Reading a nanobody interface, one mutant at a time

The target is a glutaredoxin family protein from Pseudomonadota.

Target sequence: MSLTSSPTPSGSDALQFLIYSRSYCHLCEDLRGALLAALGETAARVEMVDVDADAALVAQYDELVPVLMGCDREGRWVQLCHYHLDEAALRKFLASR

Starting nanobody, numbered sequentially along the chain: QVQLQESGGGLVQPGGSLRLSCTASESDSVILSMGWYRQISGKERELVARINFRIRREDYSDSVKGRFTITRDNTKNTVYLQMNSLKRGDTAVYYCNADTWERGENQDIWGQGTQVTVSS

Folding the sequences together gives this model.
């Protein structure tokens, strides 16, 4: 960018997801795989956030990961499901974009 | 639980500038994004600007684009809203908002609001 302006929502058409996860986590890998399969060729960015690398998260999430989060049109994060992909929740989120 | 402290509101003439700040308290929560919403008298609260803490993304409403800038202090849980070229239609209560993740739950935290009045 030659300008110092911030990106705008009108210019973004890529889906953005976070998965709260941890290392050596088969459920986390399975959730990521299921998400990618459900999205197919839809352009999306999926970030895996290692909860063990963040001291604020370690004490509070015991057995809660993985958690899937989607970023809505206003830039807010919406929790969609945890452990296993909830395809109905994902479809509802995608429809509301 | 996170608490938000807003400051910087006040009275300003049309064409003037104000800078709002919002600081999130220390907590066990992970802050995912922060932003500003406003409530113009008689209307529903609306997005003004939002900055994401996890990805490189900032969002602005069309009514403020080019005049307002949201920034983050990378060393603090503080966001700023620089408001330039203010118009009478920008008069509103401005609310800071944060979305956080704590104890496996996504939470939506609001500040108390600060009045911005644009009047000659």
């Amino acid at each position: 960018m030659s300008l110092t302006s911030s990106p705008t929502p009108s210019g973004s058409d890529a889906l953005q997801f976070l998965i709260y996860s941890r290392s050596y986590c088969h459920l986390c890998e399975d959730l990521r795989g299921a998400l990618l399969a459900a999205l197919g060729e839809t352009a999306a960015r999926v970030e895996m956030v290692d909860v063990d690398a963040d001291a604020a998260l370690v004490a509070q999430y015991d057995e809660l990961v993985p958690v899937l989060m989607g970023c809505d049109r206003e830039g807010r994060w919406v929790q969609l499901c945890h452990y296993h992909l909830d395809e109905a929740a994902l479809r509802k989120f995608l429809a509301s974009r | 639980q996170v608490q938000l402290q807003e400051s910087g509101g006040g009275l300003v003439q049309p064409g003037g500038s104000l800078r709002l700040s919002c600081t999130a308290s220390e907590s066990d929560s992970v802050i995912l994004s922060m932003g500003w919403y406003r409530q113009i008298s008689g209307k529903e609260r609306e997005l003004v600007a939002r900055i994401n803490f996890r990805i490189r993304r900032e969002d602005y409403s069309d009514s403020v684009k080019g005049r307002f800038t949201i920034t983050r202090d990378n060393t603090k849980n503080t966001v700023y809203l620089q408001m330039n070229s203010l118009k009478r239609g920008d008069t509103a209560v401005y609310y800071c908002n944060a979305d956080t993740w704590e104890r496996g739950e996504n939470q939506d935290i609001w500040g108390q609001g600060t009045q911005v009045t644009v009047s000659s």

All structures here are computer models, and every effect on binding is predicted from them rather than measured.

Q: With the starting nanobody as the baseline, what happens with S33T in CDR1 plus W101F and N106T in CDR3?

A: The mutant is predicted to impair binding severely. In the baseline, S33 hydrogen-bonds to the backbone of target G75, W101 rests against target Y20 and Y61, and N106 meets target M69. The mutant has no reliable docked structure, so the damage cannot be traced to one substitution. The baseline stays.

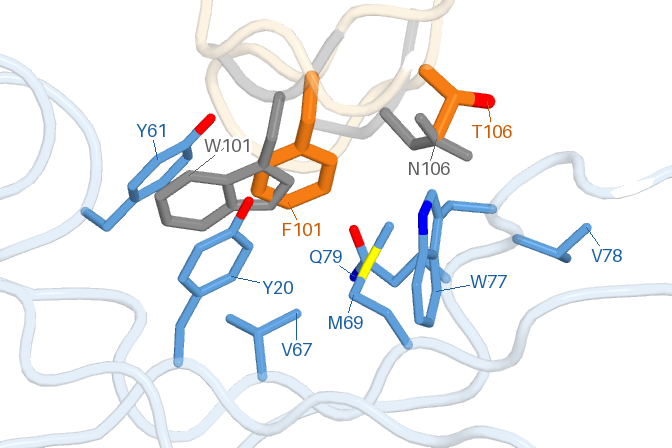
W101F and N106T near target Y20, Y61 and M69, with old side chains in gray, new ones in orange and target residues in blue. Dashes in these pictures mark polar contacts in a single prediction; only those that persist from model to model count as bonds in the text.

Q: How does D28K in CDR1 fare alongside N106L in CDR3?

A: It comes out ahead in the prediction and becomes the baseline. Where N106 met only target M69, leucine also reaches W77, V78 and Q79, with a backbone hydrogen bond to Q79. A nonpolar side chain plausibly suits this largely hydrophobic strand. Position 28 goes from grazing target Q60 to hydrogen-bonding with it through the backbone, so either substitution may contribute.

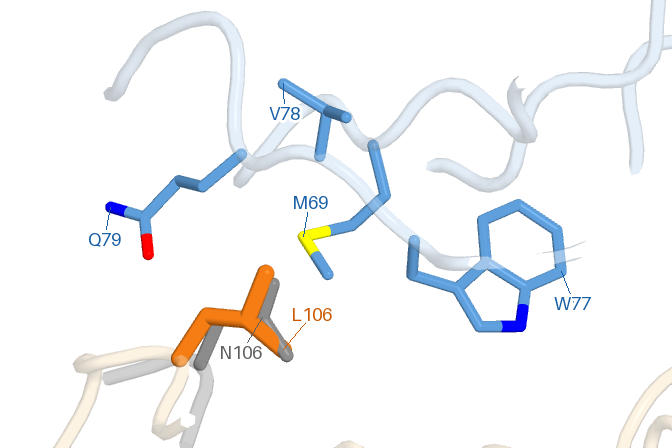
N106L beside target M69, W77, V78 and Q79.

Q: What about I55V in CDR2 with E105P in CDR3?

A: This pair is predicted to impair binding and is dropped. I55 sits against target Q16 and W77, whereas the shorter valine only brushes Q16 and E47. Position 105 remains marginal, but neighboring G104 and L106 lose a backbone hydrogen bond and side-chain packing, respectively, with target Q79. Proline may constrain the loop, and a new contact between binder W101 and target L64 evidently does not compensate.

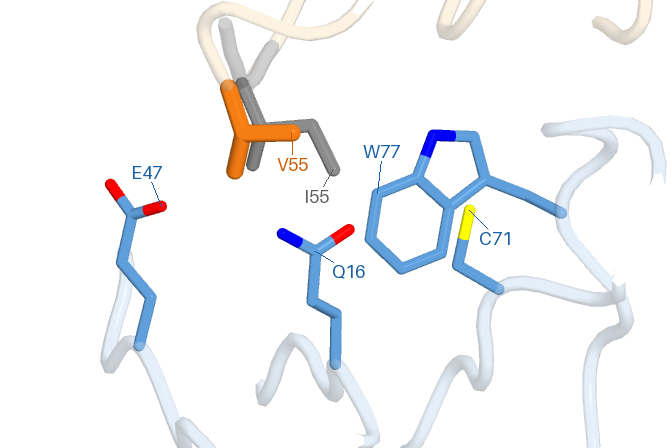
I55V among target Q16, E47, C71 and W77.

Q: What follows from K28T and W101Q?

A: The mutant falls far behind in the prediction, with no dependable placement on the target. Baseline K28 makes its backbone bond to target Q60, and W101 covers target Y20, Y61, V67 and M69. In this arrangement, a smaller, polar glutamine may leave that hydrophobic patch poorly covered. Neither substitution is kept here.

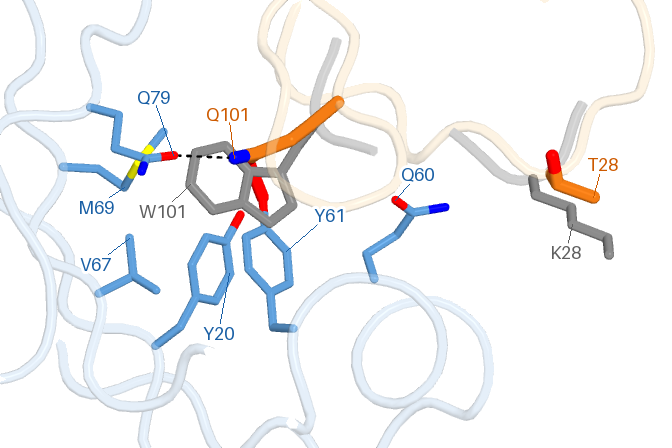
W101Q and K28T with target Y20, Q60, Y61, V67 and M69.

Q: How do R54F and R57Q in CDR2 combine with W101H?

A: Together they are predicted to impair binding greatly, and the baseline holds. R54 lies against target L18, while R57 hydrogen-bonds to the backbones of target S12, D72 and R73. Glutamine lacks arginine's reach, and histidine offers less surface than W101. Either could matter, but the mutant's position is too uncertain to tell.

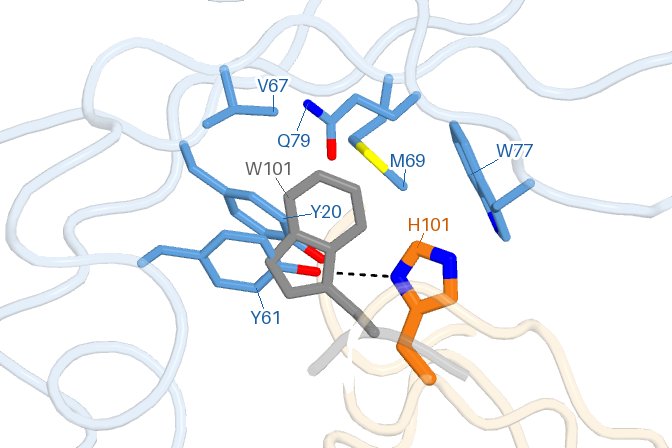
W101H facing target Y20, Y61, V67 and M69.

Q: What if R54Y and L106F bring in two aromatic rings?

A: The prediction puts this mutant far behind, and it is discarded without a credible docking. The rings replace R54 beside target L18 and L106 along target M69, W77, V78 and Q79. Hydrophobic surroundings do not guarantee room for a rigid ring, so shape may be the obstacle at either site.

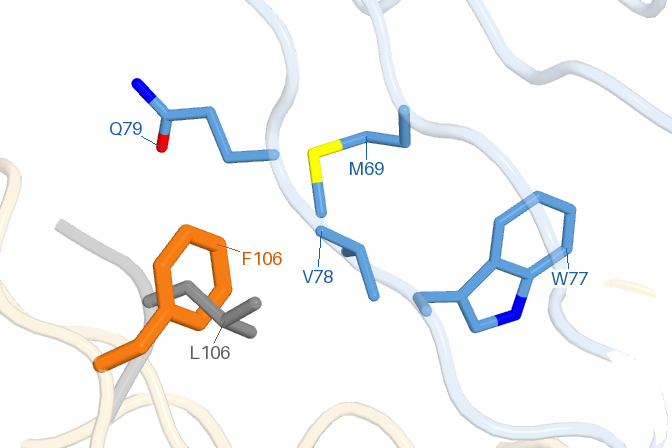
L106F alongside target M69, W77, V78 and Q79.

Q: What is the effect of N52F and D59W, both in CDR2?

A: They are predicted to impair binding sharply and are not retained. N52 touches and hydrogen-bonds to target W77, and D59 lies against target E74. Both replacements are much bulkier, and phenylalanine cannot make a side-chain hydrogen bond. Crowding is plausible, although no trustworthy complex emerges to confirm it.

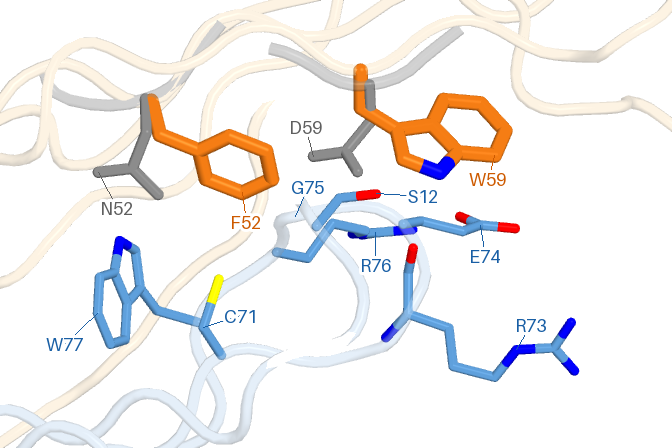
D59W and N52F, overlaid on the baseline pose near target E74, G75 and W77.

Q: Where do E105D and L106D leave the design?

A: It comes out behind in the prediction, so the baseline is unchanged. Position 105 loses its faint contact with target Q79. Aspartate at 106 only skims target W77, V78 and Q79, giving up leucine's packing and backbone bond, probably because a short, charged group suits this surface poorly. Binder W101 also leaves target Y20, and gains elsewhere, including a hydrogen bond from framework Y37 to target R76, fall short.

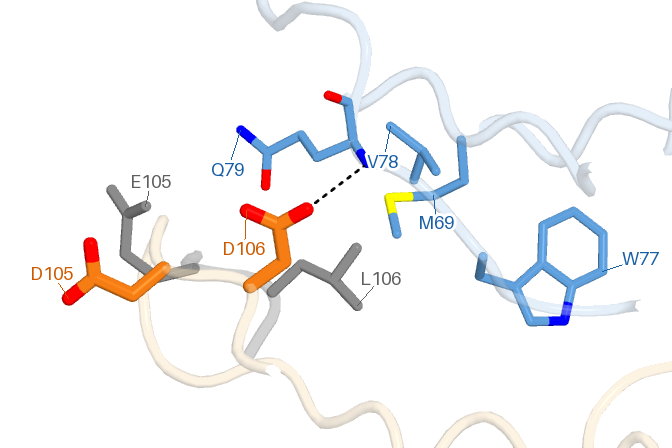
L106D and E105D near target M69, W77, V78 and Q79.

Q: How does S33Y do when paired with D99S in CDR3?

A: A large impairment of binding is predicted, with no convincing bound arrangement, and the pair is dropped. S33 sits at the fringe of target G75, R76 and W77, where tyrosine may not fit. D99 forms a salt bridge with target R76 and a hydrogen bond to the W77 backbone. Neutral serine cannot supply that charge pairing.

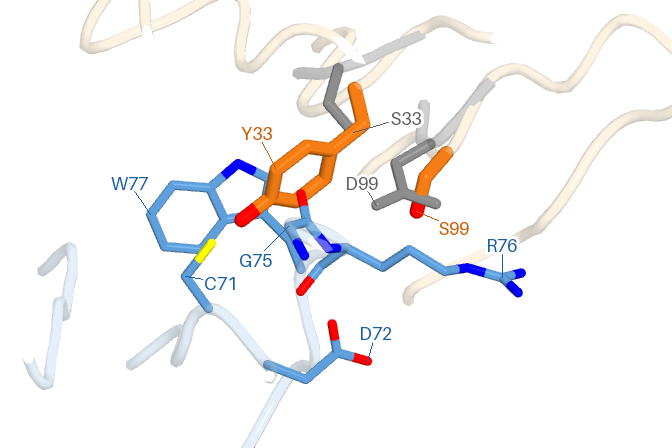
S33Y and D99S, overlaid on the baseline pose near target G75, R76 and W77.

Q: What happens with L32H in CDR1 and N52A in CDR2?

A: This mutant is predicted to improve binding greatly and becomes the baseline. L32 met only target W77. Histidine touches Y20, Y61, M69 and W77 and hydrogen-bonds to both tyrosines, its polar ring apparently suiting an aromatic patch edged with hydroxyls. Alanine gives up N52's hydrogen bond to W77, and the two substitutions' effects cannot be separated.

The nanobody also shifts. Binder V30 gains packing and a backbone bond with target Q60, which K28 releases. Binder R54 leaves target L18 and forms a salt bridge with target D54, while binder R57 loses its bond to target D72.

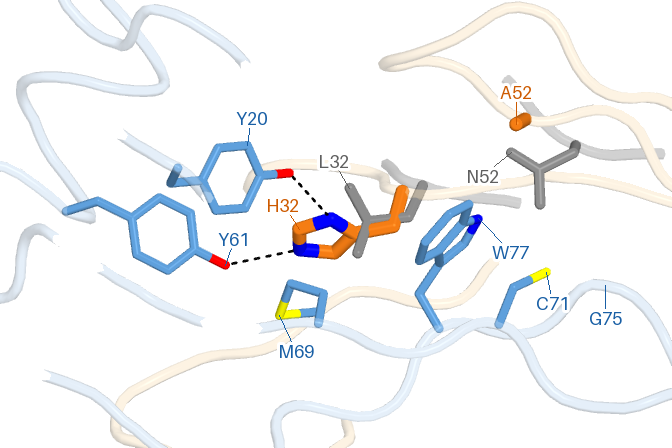
L32H and N52A with target Y20, Y61, M69 and W77.

Q: From there, what do H32N, R54Y and W101F do?

A: They come out far behind in the prediction, and none is kept. Asparagine can hydrogen-bond but lacks the ring H32 sets among the target's aromatics. Tyrosine cannot preserve R54's salt bridge with target D54. Phenylalanine shrinks W101, which now lies along target M69, W77, V78 and Q79. With no settled complex, these remain possible causes.

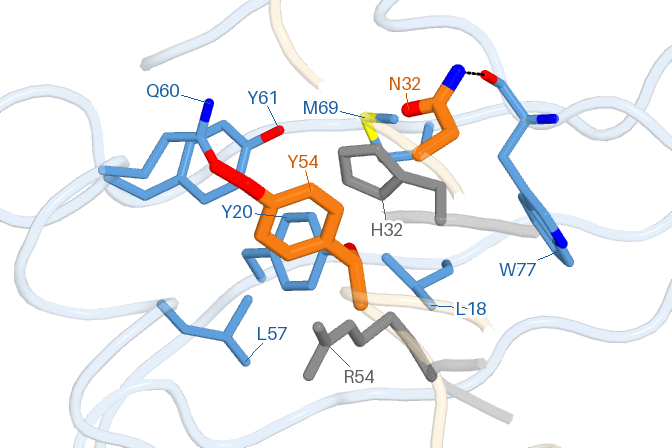
R54Y and H32N near target Y20, L57, Y61 and W77.

Q: And H32F together with I55D and R57Q?

A: This combination is predicted to impair binding heavily and yields no reliable model, so the baseline stands. Phenylalanine keeps a ring at 32 but cannot hydrogen-bond to target Y20 and Y61. Aspartate replaces I55's nonpolar contact with a negative charge beside target E47. Glutamine may also miss the backbones of target S12 and A14, which R57 reaches.

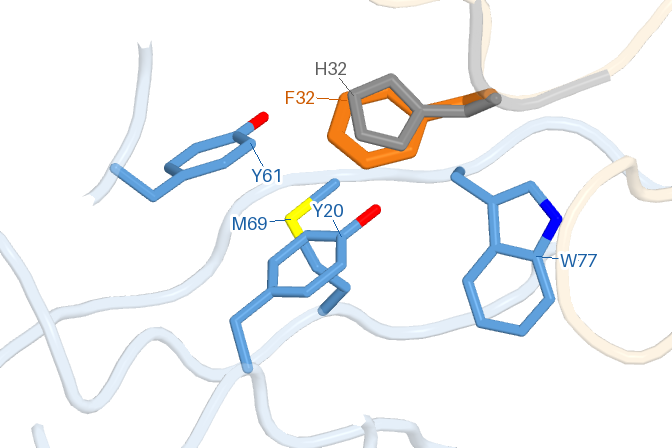
H32F, overlaid on the baseline pose among target Y20, Y61, M69 and W77.

Q: What comes of R50Y in CDR2 and D108E in CDR3?

A: The pair lands far behind in the prediction and is set aside, its docking unresolved. R50 lies against target G75 and R76 despite sharing the latter's positive charge, and D108 makes a salt bridge with R76. Removing a repulsion while keeping an acid looks harmless, but tyrosine's shape or glutamate's extra length may spoil the fit.

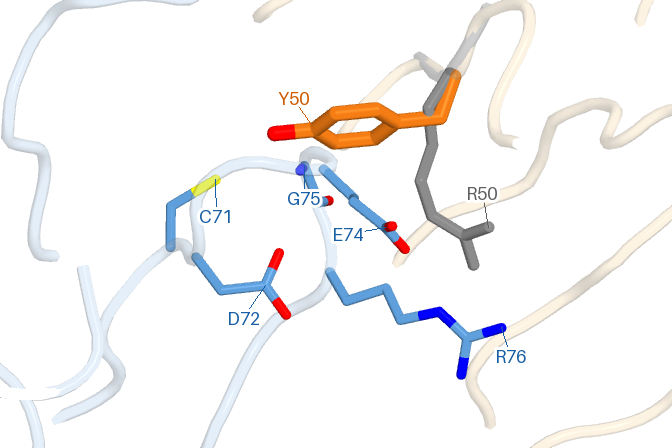
R50Y, overlaid on the baseline pose beside target G75 and R76.

Q: What about R50K and R54G with G104I in CDR3?

A: Binding is predicted to be much impaired, with no well-defined complex, and the baseline remains. Lysine preserves the charge at 50. Glycine, however, removes R54's salt bridge to target D54 and its contacts with target Y20 and L57. G104 only grazes target Q79, but isoleucine could restrict the loop's backbone.

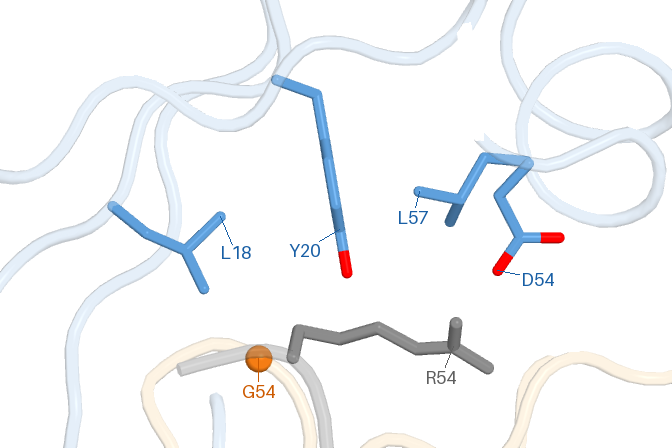
R54G, overlaid on the baseline pose near target Y20, D54 and L57.

Q: How do H32I and R50A compare with the baseline?

A: They come out far behind in the prediction and are dropped. Isoleucine cannot make H32's hydrogen bonds to target Y20 and Y61. Alanine removes the like charge near target R76, but also most of the side chain that touches G75 and R76. The mutant cannot be placed reliably enough to weigh these losses.

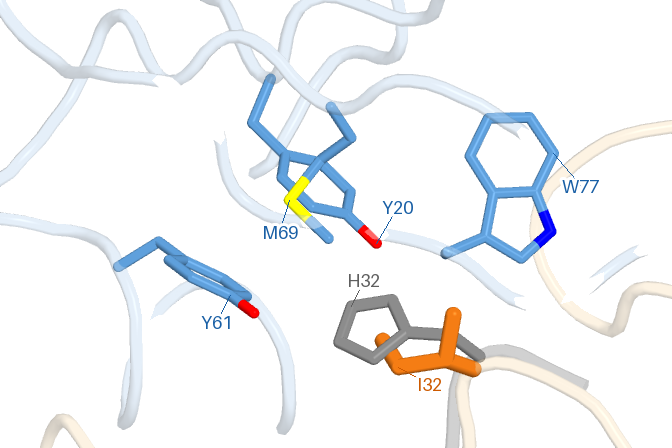
H32I, overlaid on the baseline pose with target Y20, Y61, M69 and W77.

Q: What results from A52F and L106Y?

A: They are predicted to impair binding severely, leaving the baseline in place. A52 has only slight contact with target W77, as L106 now does with target R76, so lost contacts explain little. No credible bound structure emerges, and the added rings may simply lack room.

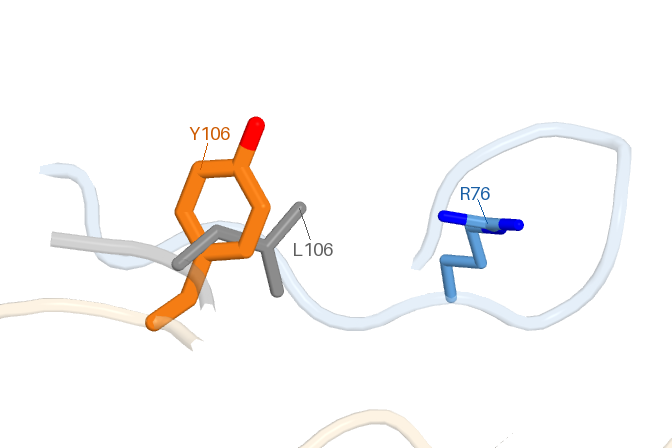
L106Y, overlaid on the baseline pose near target R76.

Q: How does A52Q fare with D59E and, in CDR3, E102D?

A: The mutant comes out behind in the prediction and is not adopted. Q52 gains hydrogen bonds to target W77 and the G75 backbone, but E59 loses D59's close contact with target S12 and E74. Position 102 stays peripheral to target Q60. Binder V30 also loses its bond to Q60, and binder R57 lets go of target A14 and C71. These losses seem to outweigh the new bonds.

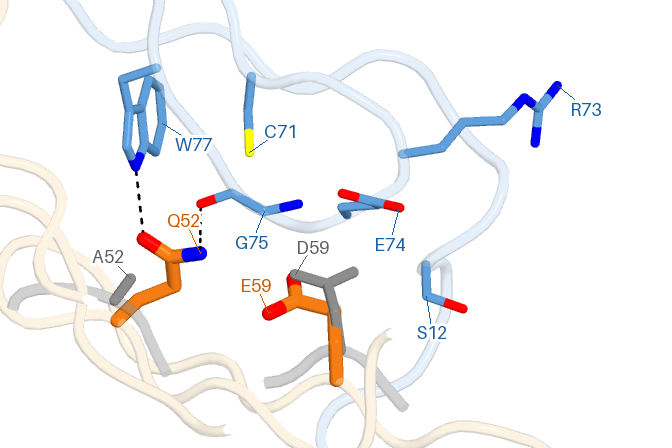
D59E and A52Q near target S12, E74, G75 and W77.

Q: What do K28T, I55V and W101Q do to this baseline?

A: They are predicted to improve binding, and all three are kept. Q101 trades tryptophan's contacts along the target strand from W77 to Q79 for hydrogen bonds to target Y61 and Q79. V55 retains target E47 and W77, exchanging Q16 for L18, and T28 brushes target A56 and Q60 where lysine had no stable contact. Binder R56 and R103 gain backbone bonds to target R45 and Q60, respectively, while V30 loses its bond to Q60.

All three substitutions appeared earlier in mutants that fell behind. One inference is that H32 now covers target Y20, Y61 and M69, freeing position 101 for a polar role, though no substitution is tested alone.

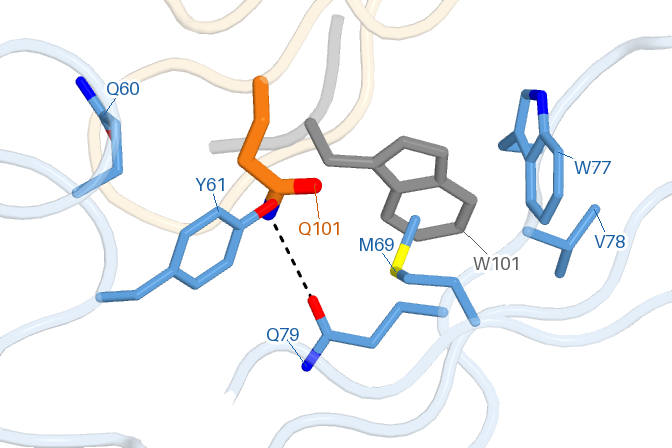
W101Q among target Q60, Y61, M69, W77, V78 and Q79.

This last mutant is the best overall. Carrying D28T, L32H, N52A, I55V, W101Q and N106L, it comes out far ahead of the start in the prediction, with a confidently modelled interface.

Final sequence: QVQLQESGGGLVQPGGSLRLSCTASESTSVIHSMGWYRQISGKERELVARIAFRVRREDYSDSVKGRFTITRDNTKNTVYLQMNSLKRGDTAVYYCNADTQERGELQDIWGQGTQVTVSS

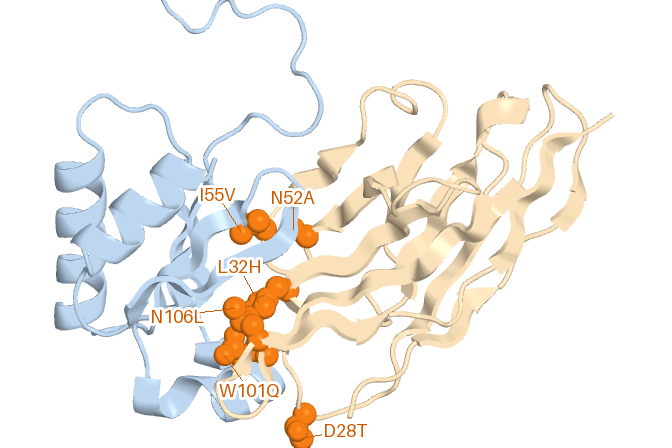
The whole final complex, with the target in pale blue, the binder in pale orange and side chains that differ from the start as orange spheres.

For the target's Y20, Y61, M69 and W77 patch, the predictions favor histidine at binder position 32, offering both a ring and hydrogen bonds. With that in place, they favor glutamine at 101, bonding to target Y61 and Q79. Modest nonpolar side chains complete the fit, with binder V30 on the target helix, A52 and V55 against target W77, and L106 against target V78.

Around this center, the predictions favor keeping binder R54 for target D54, R57 for target A14 and Q16, and D99 and D108 near target R76. Binder S33, Y37, L47, R50 and D59 hold the target's stretch from E74 to R76. They disfavor mutants with aromatic rings at 33, 50, 52, 54, 59 or 106, acids at 55 or 106, or replacements for H32. Because every substitution came with others, these preferences apply most safely to the combinations and poses modelled here.